The target is a C_GCAxxG_C_C family protein from Euryarchaeota.

Target sequence: MGNRAKEAVSRFMQGYNCAQAVSSVFADDAGVPEEVILRAATGFGGGVGHTGGACGTVSGAVLAIGLLFGSTGPGEKEAKDLTYDLTREFVARFVRKNGTVSCTELLGCDISTGEGLARAREQNLTRTLCPRYVEDAVEILEEVLTSVTSGQSTMR

Starting minibinder sequence: SPQARKNKKILEIYGEIAAHLREKYGKESPELVGAMEENLARAAEAKNQKQFKKRFNAFMDAFIEVYMKYYDAIFSDPASLAVMDKNFDRLDAQ

Predicted structure:
């Protein structure tokens, strides 16, 4: 396991949500204060605030991509296109490895309901299942970023 | 203080996890398990919250090396799973 993935898993196990854990380990690369990233990532935890939507590891990676390459206004077509291309490549690799981006499907439990959330907590599903997804998200994002910096072609 | 009591409780919980991992994997990975236990002991000796956070982070790094190396084995073994479930419940109560 690489050092960045280890730090993200450690943060997740210490109580950061998976979006915070994944996004915050790229703060130095993005030149952004960690506190700003942690605040921005908060609502993506629990599959977008326990709605069972996109996994927070995926949302965290997408947030990091945006902080690294994103546009700051209309008319920045190249930044937008690159950010979308990198997001699609990340999602494709994550889905290839894990089958889905859905928090509900990854946990096997509908955390958008009171019963599903209680079950996830009683069975420790996040601490037992999500560390692998956190590791995967960080490693996949590092691979995607390496292909950009090495001048390798990225998927359109 | 309330923070010192939380720190002691967190260390107690991870102490049970670490003892289990030493029992299961200490012979196979003595350097990784040794580093995990050494850093846990150092965190327990911290004199203030700043030193505790630094030492506990070092423990967590060492713990994650063991935990993720044996991840599949831990969650295939009912005894290990029971130890993790009990202690993760205790962490969530903090």
């Amino acid at each position: 396991m690489g050092n960045r993935a280890k730090e993200a898993v450690s943060r997740f196990m210490q109580g950061y949500n998976c979006a915070q854990a994944v996004s915050s380990v790229f703060a130095d690369d993005a030149g952004v204060p960690e506190e700003v990233i942690l605040r921005a990532a908060t609502g993506f935890g629990g599959g977008v605030g326990h709605t069972g939507g996109a996994c927070g590891t995926v949302s965290g990676a997408v947030l990091a991509i945006g902080l690294l390459f994103g546009s700051t206004g209309p008319g920045e077509k190249e930044a937008k296109d690159l950010t979308y291309d990198l997001t699609r490549e990340f999602v494709a690799r994550f889905v290839r490895k894990n089958g889905t981006v859905s928090c509900t499907e990854l946990l096997g439990c509908d955390i958008s309901t009171g019963e599903g959330l209680a079950r996830a907590r009683e069975q420790n599903l996040t601490r037992t299942l999500c560390p692998r997804y956190v590791e995967d998200a960080v490693e996949i994002l590092e691979e995607v970023l390496t292909s950009v910096t090495s001048g390798q072609s990225t998927m359109r | 203080s309330p923070q010192a009591r939380k720190n002691k409780k967190i260390l107690e919980i991870y102490g049970e996890i670490a003892a289990h991992l030493r029992e299961k994997y200490g012979k196979e990975s003595p350097e990784l398990v040794g580093a995990m236990e050494e850093n846990l002991a150092r965190a327990a000796e911290a004199k203030n919250q700043k030193q505790f956070k630094k030492r506990f982070n070092a423990f967590m790094d060492a713990f994650i090396e063991v935990y993720m190396k044996y991840y599949d084995a831990i969650f295939s073994d009912p005894a290990s799973l029971a130890v993790m479930d009990k202690n993760f419940d205790r962490l969530d109560a903090q």

Every structure here, and every gain, loss or neutral result, is computed rather than measured.

What does F56Y do in the binder's third helix? The variant ranks about the same as the starting design, which is retained. Either ring rests against the target's Gln14, so the added hydroxyl appears to offer little.

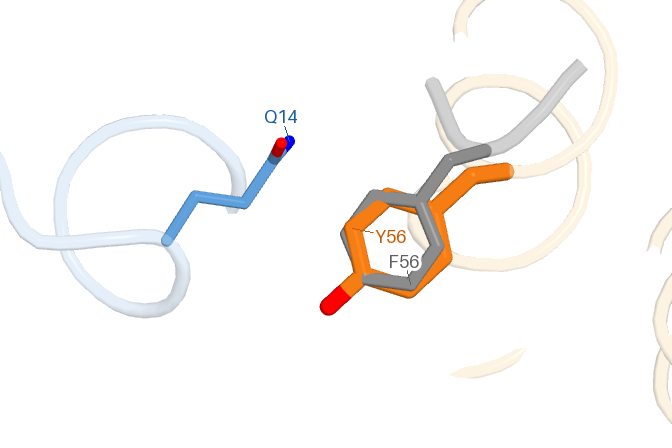
F56Y beside target Gln14, with the old side chain in gray, the new one in orange and the target residue in blue. Throughout, dashed lines are the polar contacts of just the one model drawn; the text counts only contacts that most of the models share.

How does D89N, in the fourth helix, compare? It ranks better and becomes the best design so far. Aspartate and asparagine both hydrogen-bond to target Asn124, but the neutral amide may sit more comfortably near the target's acidic Glu122. Binder Phe88 also gains a backbone hydrogen bond to target Arg127.

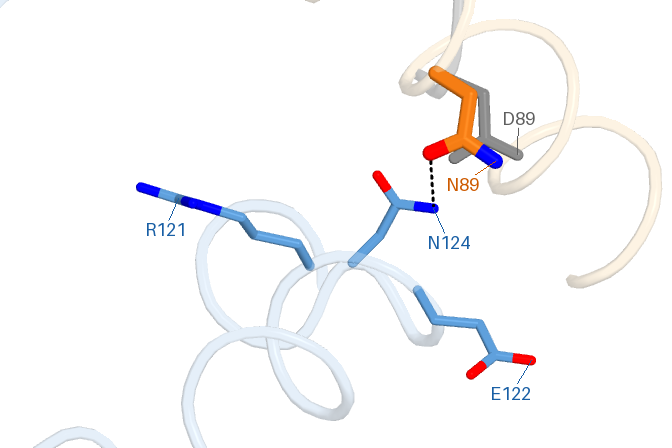
D89N with target Arg121, Glu122 and Asn124.

What happens when I64V shortens a side chain in the third helix? The modelled interface improves, and the mutation is kept. Isoleucine touched target Met1, Lys6, Val9, Ser10 and Met13; valine keeps Met1, Val9 and Ser10. The smaller residue may let its neighbors settle closer, since binder Met60 now reaches target Met13 and binder Asp61 hydrogen-bonds to target Ser10.

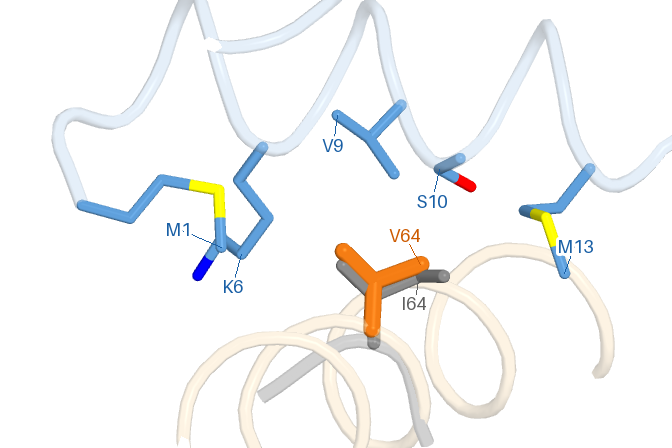
I64V among target Met1, Lys6, Val9, Ser10 and Met13.

And F88Q, in the fourth helix? It ranks far worse than the best design so far and is dropped. Phenylalanine lay against target Met13, Asn124 and Arg127, whereas glutamine meets only Arg127. The hydrogen bond from binder Tyr67 to that arginine's backbone also disappears. A flexible polar chain seems a poor substitute for a broad hydrophobic ring.

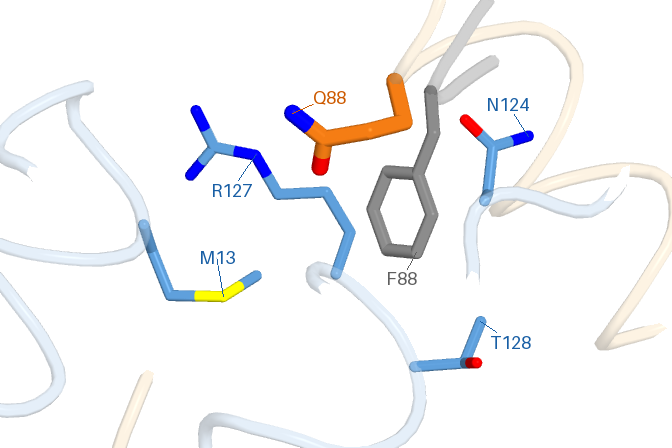
F88Q with target Met13, Asn124, Arg127 and Thr128.

What comes of reversing a charge in the third helix with E65R? The calculation disfavors it, so glutamate stays. Its salt bridge with target Lys6 gives way to two positive charges close together, a cost that arginine's new hydrogen bond to target Asn3 apparently cannot repay.

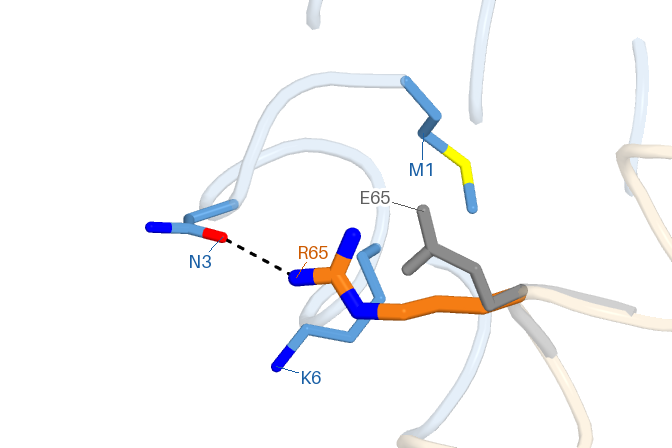
E65R near target Met1, Asn3 and Lys6.

How does D61L+Y71F, a pair in the third helix, fare? It is predicted to improve binding greatly, and both mutations are carried forward. Binder Leu61 gives up aspartate's hydrogen bond to target Ser10 and lies against Lys6 and Glu7. Binder Phe71 loses tyrosine's hydrogen bonds to the target backbone at Thr128 and Leu129, but nestles against both residues, along with Pro131 and Arg132. Nonpolar packing may spare the cost of stripping water from polar groups, though neither mutation can be credited alone.

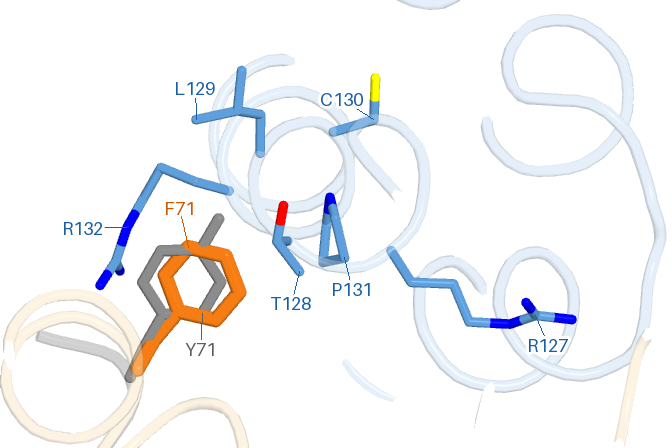
Y71F with target Arg127, Thr128, Leu129, Cys130, Pro131 and Arg132.

What if M60G removes a side chain from the third helix? The modelled interface deteriorates sharply, and methionine is retained. It spanned target Met13 and Gln14, while glycine only grazes Ser10. Lost packing is the likely cause, and glycine may also destabilize the helix.

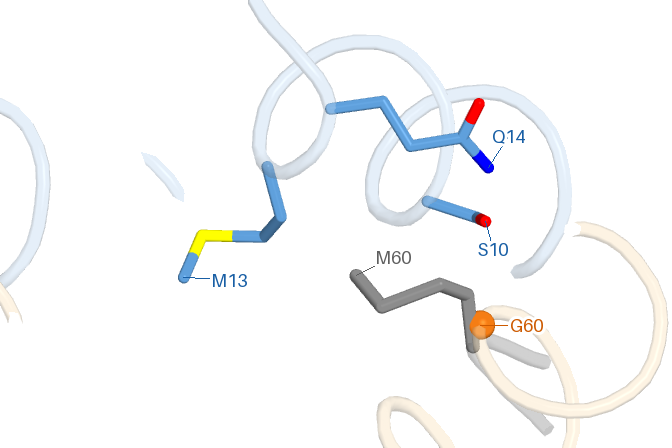
M60G beside target Ser10, Met13 and Gln14.

Where does F71I+D85P rank? Far worse than the best design so far, so neither mutation is kept. Binder Ile71 holds on to target Thr128 and Pro131 but misses Leu129 and Arg132. In the fourth helix, Pro85 exchanges aspartate's hydrogen bond to target Asn124 for a backbone one to Arg127. The binder shifts on the target, and its Asn57, Met60 and Phe88 all lose contacts. The missing ring, the rigid proline or both could be responsible.

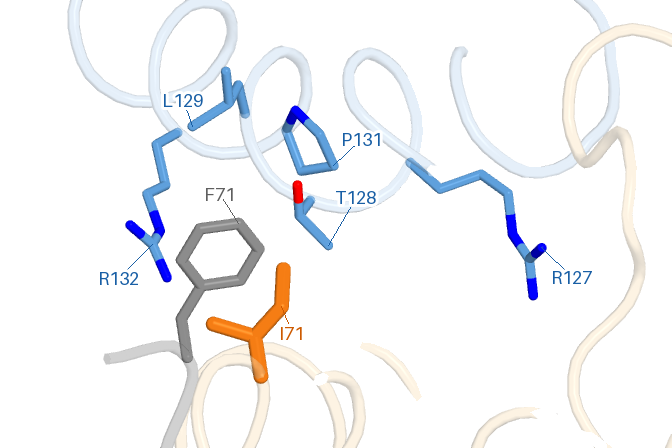
F71I with target Arg127, Thr128, Leu129, Pro131 and Arg132.

What is the effect of L61Y+F88I? The pair is predicted to impair binding severely and is set aside. Binder Tyr61 touches target Lys6 and Glu7, as leucine did. Binder Ile88 still meets target Asn124 and Arg127, but neither it nor binder Met60 reaches target Met13. The loss at position 88 echoes F88Q, although the tyrosine may share the blame.

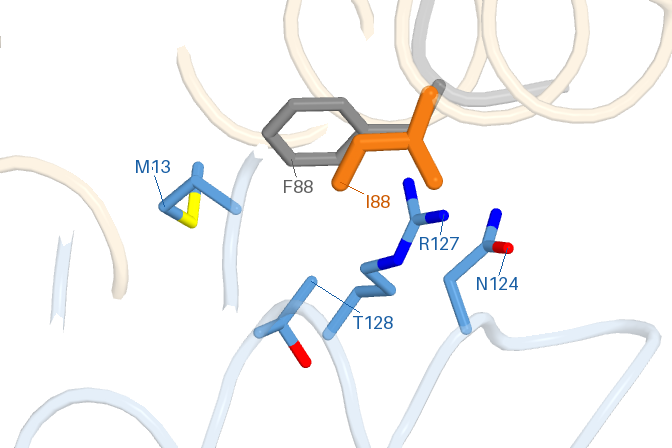
F88I with target Met13, Asn124, Arg127 and Thr128.

How does the fourth helix take L91T? The variant ranks worse, and leucine stays. Leucine only brushed target Arg127, while threonine forms a hydrogen bond to it, so the contacts do not explain the decline. Threonine's weaker tendency to form helices is one possibility.

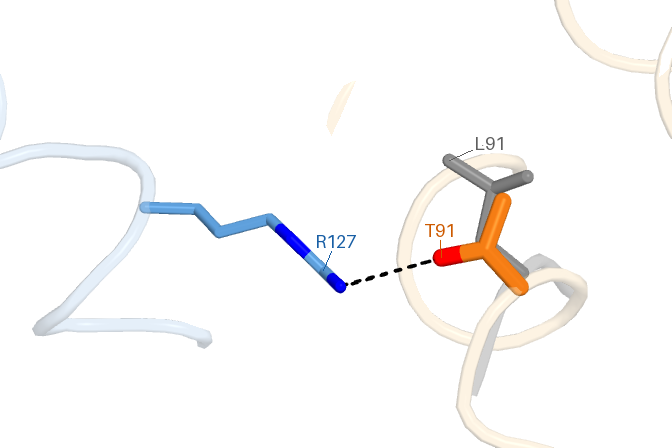
L91T beside target Arg127.

What about the neighboring mutation, D92T? The ranking hardly moves, and the best design so far stands. A salt bridge with target Arg127 becomes a hydrogen bond, suggesting that a neutral polar partner is enough at this position.

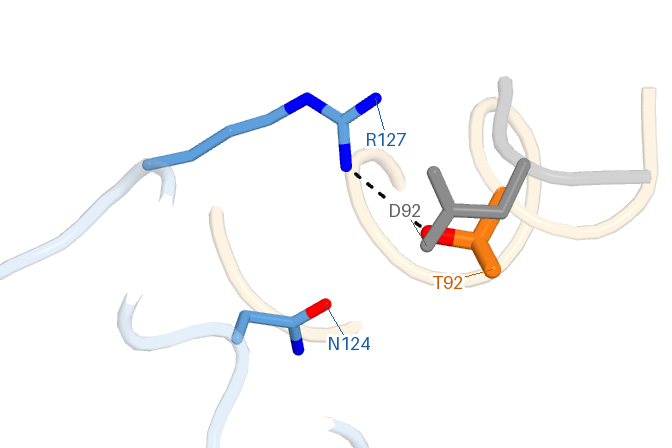
D92T with target Asn124 and Arg127.

What does shortening an acid with E65D do? Predicted binding is essentially unchanged, and the mutation is not adopted. Aspartate keeps both the packing and the salt bridge with target Lys6. Taken with E65R, this suggests that charge matters more than length here.

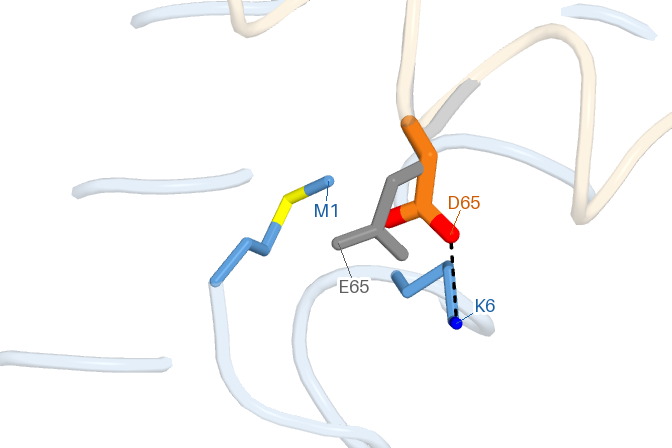
E65D near target Met1 and Lys6.

How does the calculation treat L61E? It is neither favored nor disfavored, so leucine remains. Glutamate still touches target Lys6 but no longer Glu7. Binder position 61 apparently need not be hydrophobic, which hints that Y71F mattered in the earlier pair, though no variant isolates it.

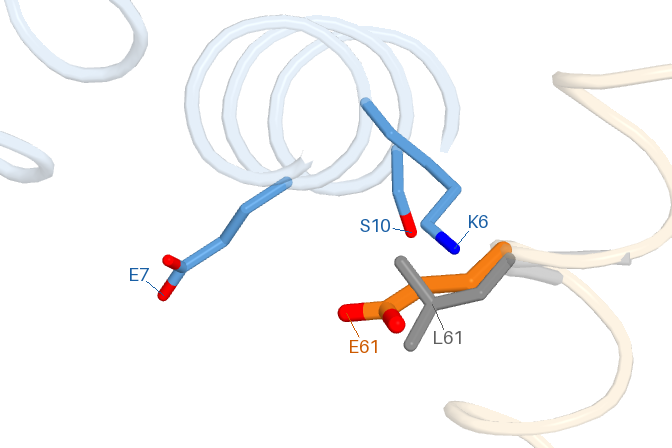
L61E with target Lys6, Glu7 and Ser10.

What follows from F88R? The calculation strongly disfavors it, and phenylalanine is retained. Arginine still lies along target Asn124 and Arg127 and adds a hydrogen bond to the backbone of Arg121, but it loses Met13. Binder Asp85 and Asn89 also lose their hydrogen bonds to target Asn124. As with glutamine and isoleucine, the missing Met13 contact is a plausible part of the cost.

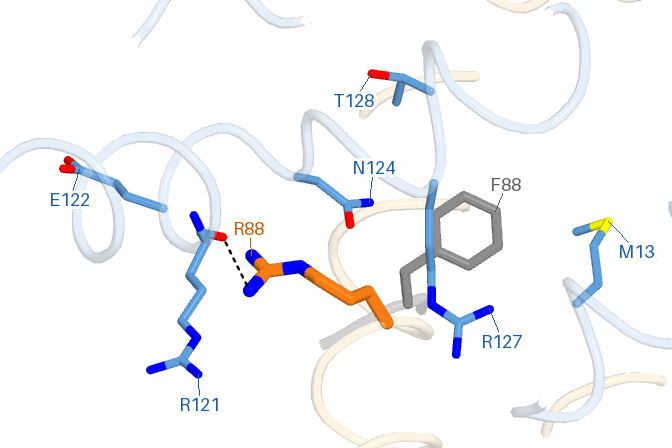
F88R among target Met13, Arg121, Glu122, Asn124, Arg127 and Thr128.

How does M68H play out in the third helix? The modelled interface deteriorates greatly, and the variant is discarded. Methionine touched target Met1, Val9, Pro131, Arg132 and Glu135. Histidine packs only against Met1 and hydrogen-bonds to Glu135. Its shorter, polar ring probably cannot fill the space as a flexible hydrophobic chain does.

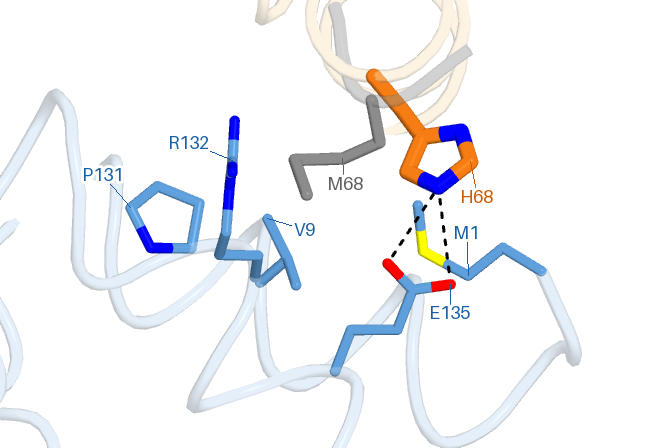
M68H with target Met1, Val9, Pro131, Arg132 and Glu135.

What does D85V bring to the fourth helix? It is predicted to improve binding and joins the best design so far. Aspartate's hydrogen bond to target Asn124 is replaced by valine's packing against Gln123, while binder Asp92 picks up a hydrogen bond to Asn124. The benefit may come from adding packing while keeping that asparagine paired.

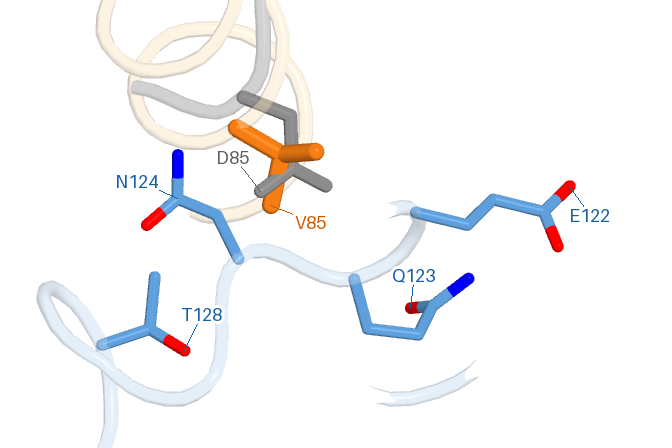
D85V with target Glu122, Gln123, Asn124 and Thr128.

And Y14D, in the binder's first helix? It ranks about level with the best design so far and is not kept. Tyrosine only skimmed target Met13 and Arg127, and aspartate makes no consistent contact, so this position appears peripheral.

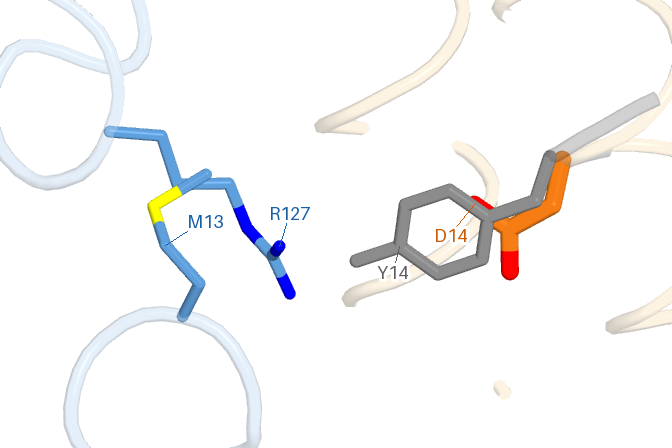
Y14D with target Met13 and Arg127.

Which design is best overall? It carries D61L+I64V+Y71F+D85V+D89N and ranks far better than the start, with a confidently predicted interface.

Final sequence: SPQARKNKKILEIYGEIAAHLREKYGKESPELVGAMEENLARAAEAKNQKQFKKRFNAFMLAFVEVYMKYFDAIFSDPASLAVMVKNFNRLDAQ

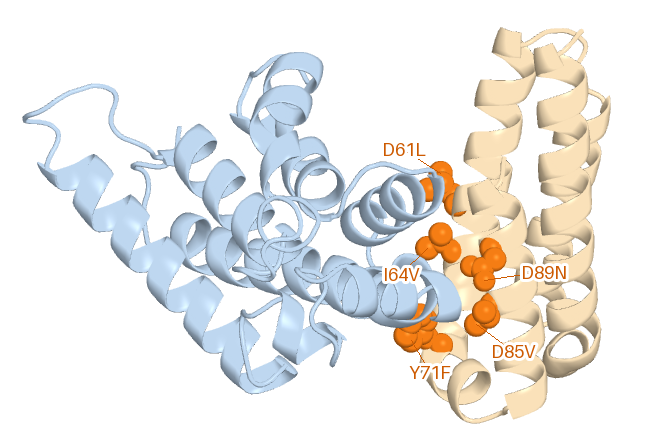
The final complex, with the target in pale blue, the binder in pale orange and the side chains that differ from the start as orange spheres.

What does this target want from a binder? The predictions favor hydrophobic packing from the third and fourth helices. Binder Met60 covers target Met13 and Gln14, binder Met68 reaches between target Val9 and Pro131, and binder Phe88 spans target Met13, Asn124 and Arg127. Around them, the favored binder residues are a compact valine at 64, valine at 85 and a neutral amide at 89. Phenylalanine at 71 is favored together with leucine at 61, where glutamate serves about as well.

Among the polar contacts, the predictions favor an acid of either length at binder position 65, facing target Lys6, and accept either aspartate or threonine at 92, facing target Arg127. They argue against glycine at binder position 60, arginine at 65, histidine at 68, threonine at 91, the F71I+D85P pair and giving up the aromatic ring at 88. At positions 68 and 88, a new hydrogen bond does not appear to make up for lost hydrophobic packing.